# Nanobody substitutions against the 4-fold beta flower protein

The target is the 4-fold beta flower protein from Pseudomonadota: MSKRPRYLFNTAGRFVGFVFGDNVFDPRSKWLGFLVRGNELYSPQGEFVGYILEDDRIVRNRSEMPRMPVVPRMPPLPPLPPMPPMPRMPKFPLPPPYEDVYA

The starting nanobody, numbered sequentially along its chain: QVQLQESGGGLVQPGGSLRLSCAASGSLSSILSLGWYRQPPGKQREWVATILLKTLISYADSVKGRFAISRDNAKNTVYLQMNDLKPEDTAVYYCNARRNYSESWGQGTQVTVSS

A model of the two together, with the target as the first chain:
């Protein structure tokens, strides 16, 4: 069964990356990190990055205390870069204390 | 447009509890965030608590551990449970909802914590 990417956007509606399997890539298939517990993004080095929301945004809580790093993972084989999706309309700004991870 | 109406404010002694309610006139299913803010006397409105989408909840440091935000989708209502109230919690409390392209505010409910 072939996997379909899940496209990710920032609040401005810009395509900023995609989920493929347990990994997250930027629009050119550069590895950004991996998912833990389905929606928590960690960097390749195991540092917490942020949350993937139900509306496909990647956000972080500016006030959250740093988490203990998790075990780093080996680089995955990157997928072919997907055809970029259409941009979304900009949304109303995120409420405190949340912000987009990627511009 | 979503219309919001707060209730449950009042006068309470320090250490007491209150539960604020915010009833929405429309479905909360399309709301991107729900929140509580407060405006203490003579001060600017300040953020208290947020529910982002359905799962992410955060609080201002001054209320963490004492206040709890929640939602009841069947009743289209968001709540703020306030425990261990202190005089510095005295404020008008406002409910806020953000949709894709706009936000809505309630009219506010007065909370007074005084001995």
């Amino acid at each position: 069964m072939s996997k379909r990417p899940r496209y990710l956007f920032n609040t401005a509606g810009r395509f900023v990356g995609f989920v493929f399997g347990d990994n997250v890539f930027d629009p050119r298939s550069k590895w950004l990190g991996f998912l833990v517990r389905g929606n928590e993004l960690y960097s390749p080095q195991g540092e917490f990055v942020g949350y993937i929301l139900e509306d496909d945004r990647i956000v972080r809580n500016r006030s959250e205390m740093p988490r203990m790093p998790v075990v780093p993972r080996m680089p995955p084989l990157p997928p072919l870069p997907p055809m970029p999706p259409m941009p979304r309309m900009p949304k109303f700004p995120l409420p405190p204390p949340y912000e987009d991870v990627y511009a | 447009q979503v219309q919001l109406q707060e209730s449950g404010g009042g006068l309470v002694q320090p250490g007491g509890s209150l539960r604020l309610s915010c009833a929405a006139s429309g479905s909360l299913s399309s709301i991107l965030s729900l929140g509580w803010y407060r405006q203490p006397p003579g001060k600017q409105r300040e953020w208290v608590a947020t529910i982002l989408l359905k799962t992410l909840i955060s609080y201002a440091d001054s209320v963490k551990g004492r206040f709890a935000i929640s939602r009841d989708n069947a009743k289209n209502t968001v709540y703020l449970q306030m425990n261990d109230l202190k005089p510095e919690d005295t404020a008008v409390y406002y409910c806020n909802a953000r949709r894709n392209y706009s936000e809505s505010w309630g009219q506010g409910t007065q909370v007074t914590v005084s001995s």

All structures and binding effects described here are predicted, and none is measured.

## Candidate 1

What does R to K at position 98, in the binder's CDR3, do?

Result: The candidate is less likely to bind than the start, by the model. Lysine keeps the positive charge and still lies against target F92 and P95, but loses arginine's hydrogen bonds to the backbone of target P93 and L94. Those bonds probably matter, so the start remains the running best.

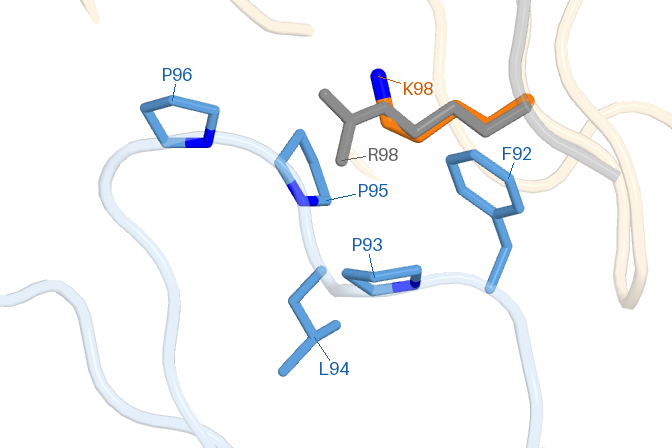
R to K at position 98 near target F92 to P96, with the old side chain gray, the new one orange and target residues blue. Each close-up shows one of several predicted models, with close polar atoms joined by dashes; the text counts only contacts that most of the models share.

## Candidate 2

What follows from Y to F at position 101, also in CDR3?

Result: By the model, it is about as likely to bind as the running best. Without the hydroxyl, the ring keeps target M89 but lets go of P90 and K91, contacts that seem dispensable. The substitution is not kept.

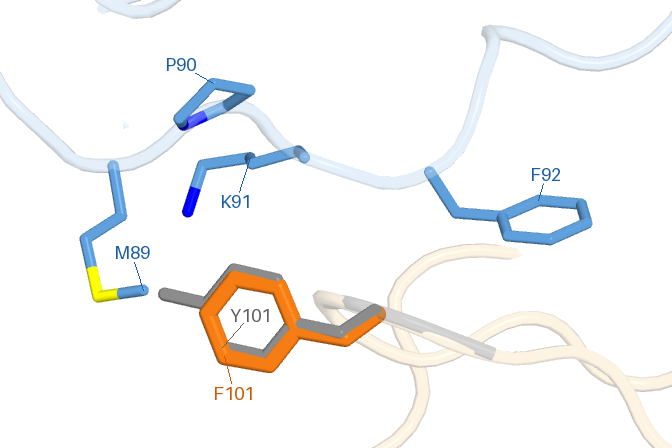
Y to F at position 101, beside target M89 to F92.

## Candidate 3

How does L to D at position 52, in CDR2, fare?

Result: The model makes it far less likely to bind. Leucine nestles among target L53, L94, P95 and Y98, whereas the aspartate variant cannot be placed reliably. A charge is probably costly in this hydrophobic patch, and leucine stays.

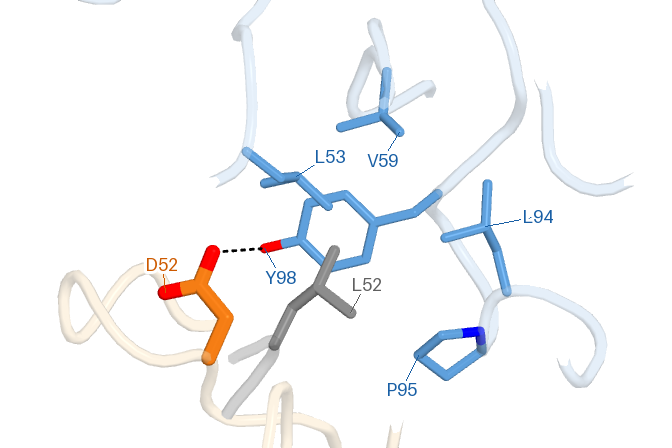
L to D at position 52, with target L53, V59, L94, P95 and Y98.

## Candidate 4

What about L to I at position 56, in CDR2?

Result: It is less likely to bind, by the model, and is dropped. Isoleucine retains target Y51 and Y98 but misses target L53, while binder L52 loses target L94. Branching closer to the backbone may disturb the fit of these neighbouring hydrophobic residues.

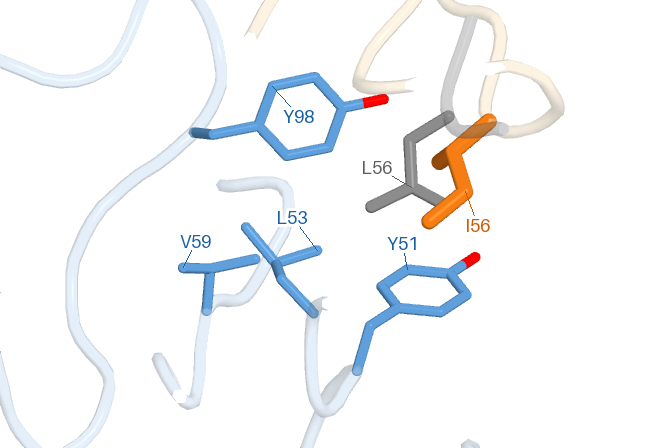
L to I at position 56, with target Y51, L53, V59 and Y98.

## Candidate 5

What happens with L to F at position 32, in CDR1, plus Y to T at position 101?

Result: This pair is more likely to bind, by the model, and becomes the running best. Leucine only grazed target D55, R57 and K91, while phenylalanine rests against target F92. Threonine gives up target M89, P90 and K91 and merely brushes F92. Elsewhere, binder S58 gains a hydrogen bond to target N61, and binder N100 meets target K91. The aromatic pairing is a plausible benefit, but neither substitution is tested alone.

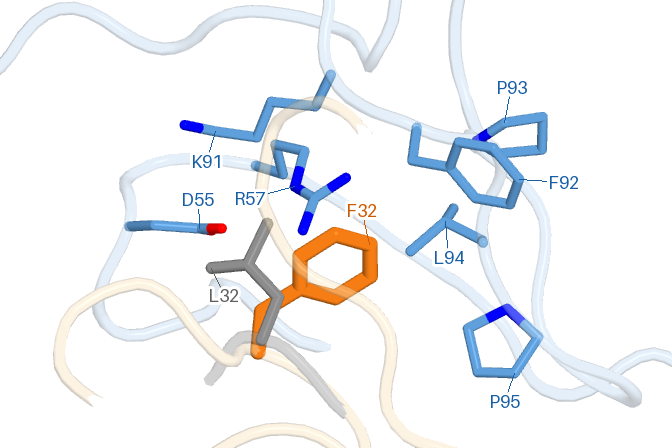
L to F at position 32, with target D55, R57 and K91 to P95.

## Candidate 6

How do S to Q at position 58, in CDR2, and S to M at position 102, in CDR3, fare together?

Result: The model rates the candidate less likely to bind, so neither is kept. Glutamine still touches target P97 and Y98 but lacks serine's hydrogen bonds to target N61 and Y98. Position 102 only skims target F92 either way. The longer glutamine may overshoot its partners, though methionine could share the blame.

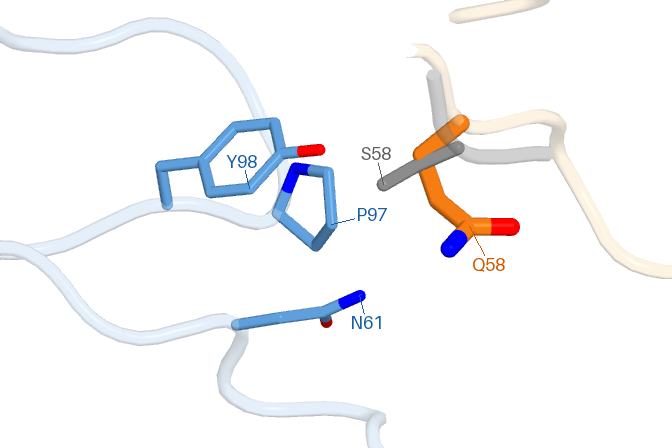
S to Q at position 58, with target N61, P97 and Y98.

## Candidate 7

What is the effect of R to I at position 98?

Result: By the model, this candidate is less likely to bind, and arginine stays. Isoleucine covers target F92 and P95, but its side chain cannot hydrogen-bond to the backbone of P93 and L94. Binder F32 also moves from target F92 toward L53, R57 and L94. As with lysine, nonpolar contact seems unable to replace the bonds.

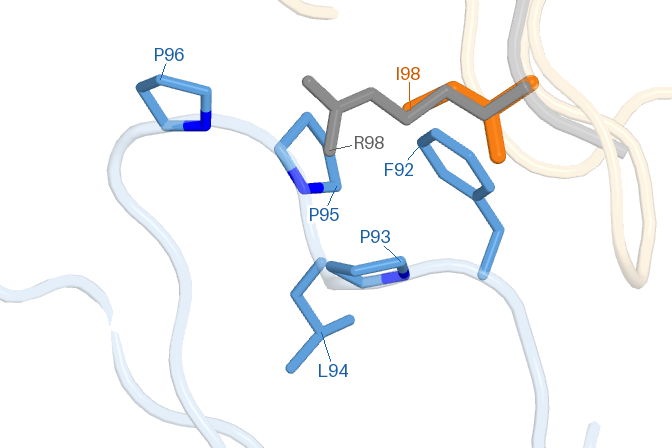
R to I at position 98, with target F92 to P96.

## Candidate 8

What comes of L to Y at position 52 with K to R at position 54, both in CDR2?

Result: The pair is far less likely to bind, by the model, and is discarded. Leucine filled the hydrophobic patch and lysine touched target E54, but the new complex is too uncertain to assign contacts. Tyrosine may be too bulky, though this candidate cannot separate the substitutions.

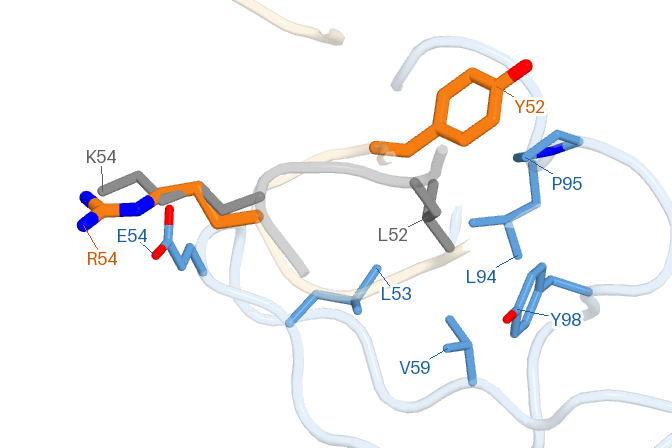
L to Y at position 52 and K to R at position 54, with target L53, E54, V59, L94, P95 and Y98.

## Candidate 9

And F to N at position 32, combined with R to I at position 98?

Result: The model finds it less likely to bind than the running best, which stands. Asparagine still meets target F92. Isoleucine keeps F92 but loses target P95 and the backbone hydrogen bonds, and binder N100 loses its backbone bond to F92. Since isoleucine is unfavorable alone, asparagine's own effect is unclear.

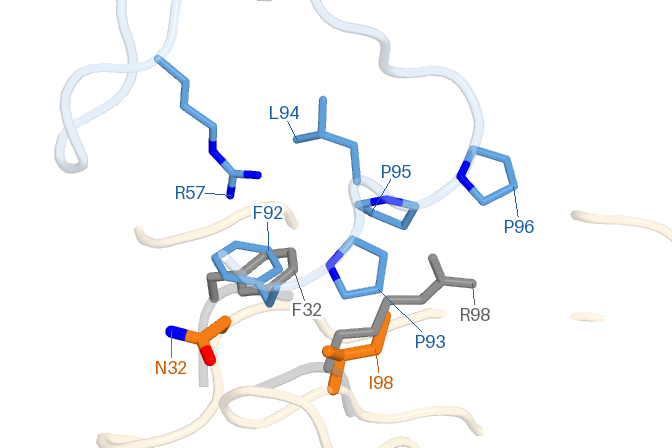
R to I at position 98 and F to N at position 32, with target R57 and F92 to P96.

## Candidate 10

What does K to R at position 54 do alone?

Result: It leaves the design about as likely to bind, by the model, and is not adopted. Arginine preserves the charge but touches target E54 more lightly than lysine. This tolerance points to tyrosine as the main problem in candidate 8.

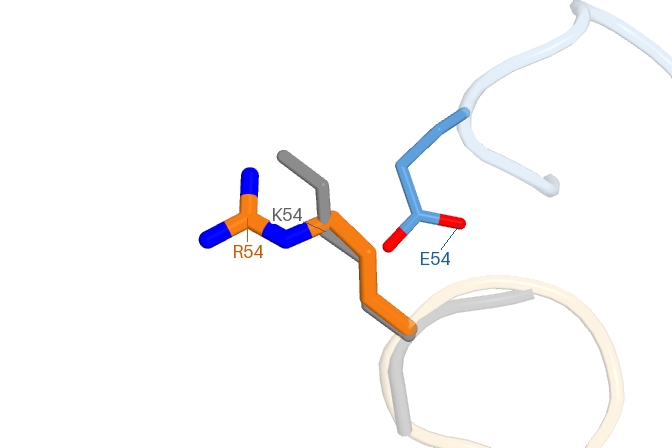
K to R at position 54, beside target E54.

## Candidate 11

How does L to D at position 53, in CDR2, turn out?

Result: By the model, it is more likely to bind, making it the running best. The binder's leucine lay against target L53 and D55. Aspartate touches target L53 and E54 and hydrogen-bonds to the backbone of E54. Binder K54 now forms a salt bridge with E54, and binder F32 reaches target R57. These gains apparently outweigh placing a negative charge near E54, whose charge the lysine may partly offset.

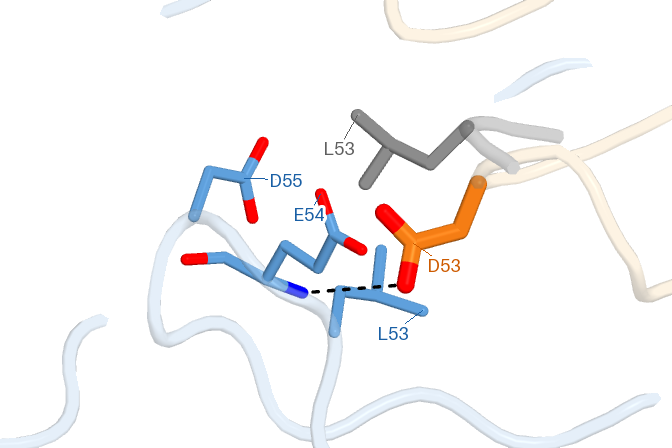
L to D at position 53, with target L53, E54 and D55.

## Candidate 12

What happens when L to Y at position 52 joins R to L at position 98?

Result: The candidate is far less likely to bind, by the model, and is set aside. Tyrosine keeps target L53, L94 and Y98 but trades P95 for V59, and binder T50 loses target Y98. Leucine at 98 touches target F92 and P95 without arginine's backbone bonds. Both substitutions plausibly contribute.

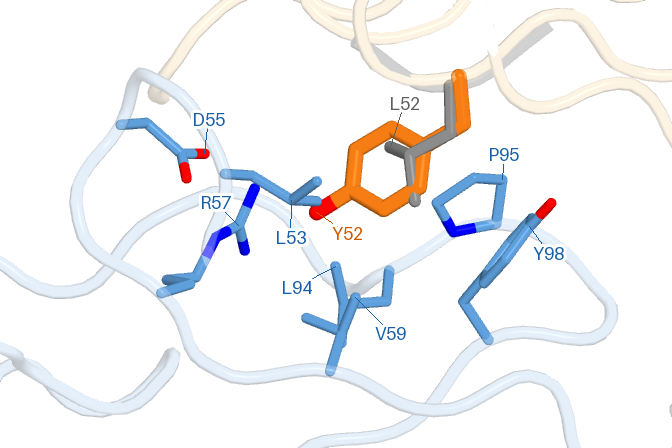
L to Y at position 52, with target L53, D55, R57, V59, L94, P95 and Y98.

## Candidate 13

What about S to H at position 102?

Result: The model rates it about as likely to bind, and serine stays. Both side chains only skim target F92, suggesting that this position contributes little.

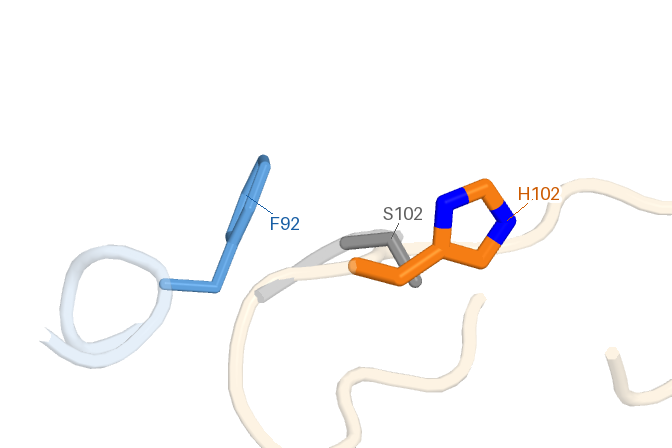
S to H at position 102, beside target F92.

## Candidate 14

How does L to I at position 52 fare?

Result: It is less likely to bind, by the model, so leucine remains. Isoleucine holds target L53, P95 and Y98 but misses L94, and binder T50 and L56 both lose target Y98. With size and hydrophobicity essentially unchanged, shape is the likely cause.

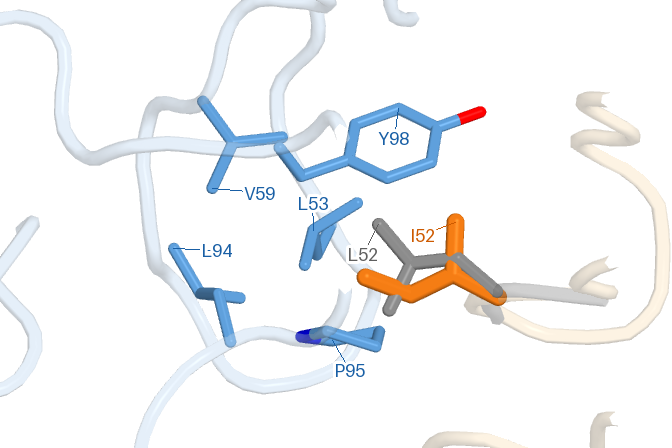
L to I at position 52, with target L53, V59, L94, P95 and Y98.

## Candidate 15

What follows from L to A at position 56 with S to Q at position 102?

Result: By the model, the pair is less likely to bind and is not kept. Leucine leaned on target Y51 and Y98, whereas alanine hardly reaches Y98. Binder T50 loses target Y98, and binder S58 its bond to target N61. Glutamine, like serine, just brushes target F92, so the shortened side chain at 56 is the likelier cause.

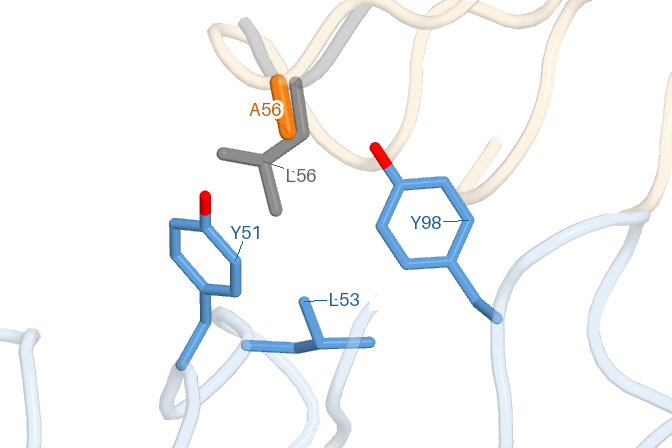
L to A at position 56, with target Y51, L53 and Y98.

## Candidate 16

What do F to W at position 32 and L to F at position 52 do together?

Result: The model makes this candidate far less likely to bind, and the running best stands. Tryptophan adds target K91 and L94 to R57 and F92. Phenylalanine at 52 keeps leucine's partners, though binder T50 loses target Y98. These contacts do not explain so large a drop. Crowding is possible, since both enlarged side chains meet target L94.

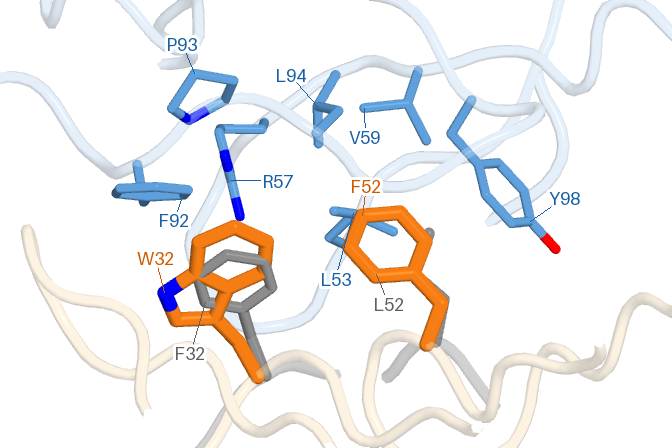
L to F at position 52 and F to W at position 32, with target L53, R57, V59, F92 to L94 and Y98.

## Candidate 17

What is the effect of E to Q at position 103, in CDR3?

Result: The design is about as likely to bind, by the model, and glutamate stays. Both side chains lie against target F92, so the charge appears unimportant.

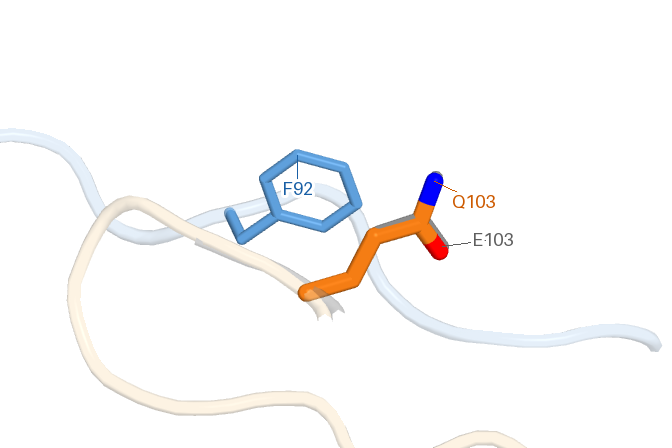
E to Q at position 103, beside target F92.

## Candidate 18

How do T to R at position 50 and D to T at position 53, both in CDR2, fare?

Result: Together they are far less likely to bind, by the model, and are dropped. Threonine at 50 sat against target P95 and Y98 and hydrogen-bonded to the backbone of P96. The binder now shifts, with arginine touching target Y51, hydrogen-bonding to N39 and forming a salt bridge with E40. Position 53 leaves target L53 and E54 for Y98, and binder F32 and S33 lose their partners. Arginine may not fit the original site, but its effect is not isolated.

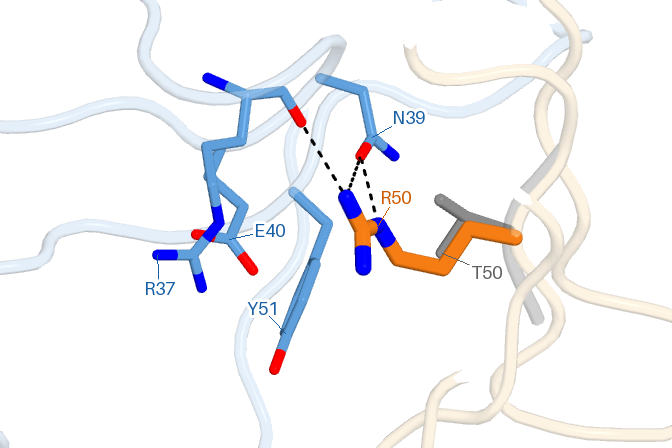
T to R at position 50, with the old binder laid onto the new pose and target R37, N39, E40 and Y51 drawn.

## The best design and what the target wants

Candidate 11 is the overall best: QVQLQESGGGLVQPGGSLRLSCAASGSLSSIFSLGWYRQPPGKQREWVATILDKTLISYADSVKGRFAISRDNAKNTVYLQMNDLKPEDTAVYYCNARRNTSESWGQGTQVTVSS

It carries L to F at position 32, L to D at position 53 and Y to T at position 101. By the model, it is far more likely to bind than the start, and its predicted interface is confident.

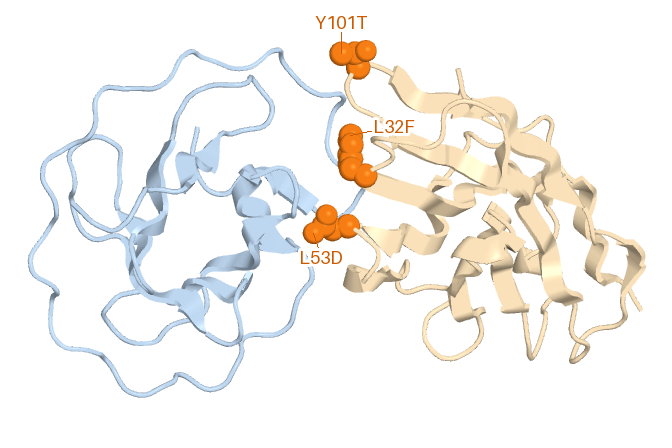
The final complex, with the target pale blue, the binder pale orange and side chains that differ from the start as orange spheres.

The predictions favor a binder that fits closely against the target's proline-rich loop and the hydrophobic strand residues beside it. Leucine is preferred at binder position 52, among target L53, L94, P95 and Y98, and at 56, against target Y51 and Y98. Binder F32 sits against target R57 and F92, though its benefit is seen only alongside T101. Binder S33 and framework W47, never varied, cover target P95 to P97.

Around this core, the predictions favor well-placed hydrogen bonds, often to the target's backbone. These come from arginine at binder position 98, aspartate at 53 and the backbone of N100. Small hydroxyl side chains at 50 and 58 also appear suitable, although both are replaced only in paired substitutions. A positive residue at binder position 54 complements target E54, while positions 101 to 103 look comparatively tolerant.

The predictions argue against aspartate or aromatic rings at binder position 52, isoleucine at 52 or 56, and replacing arginine at 98, even with lysine. Less certainly, they disfavor shrinking position 56 or lengthening 50 and 58.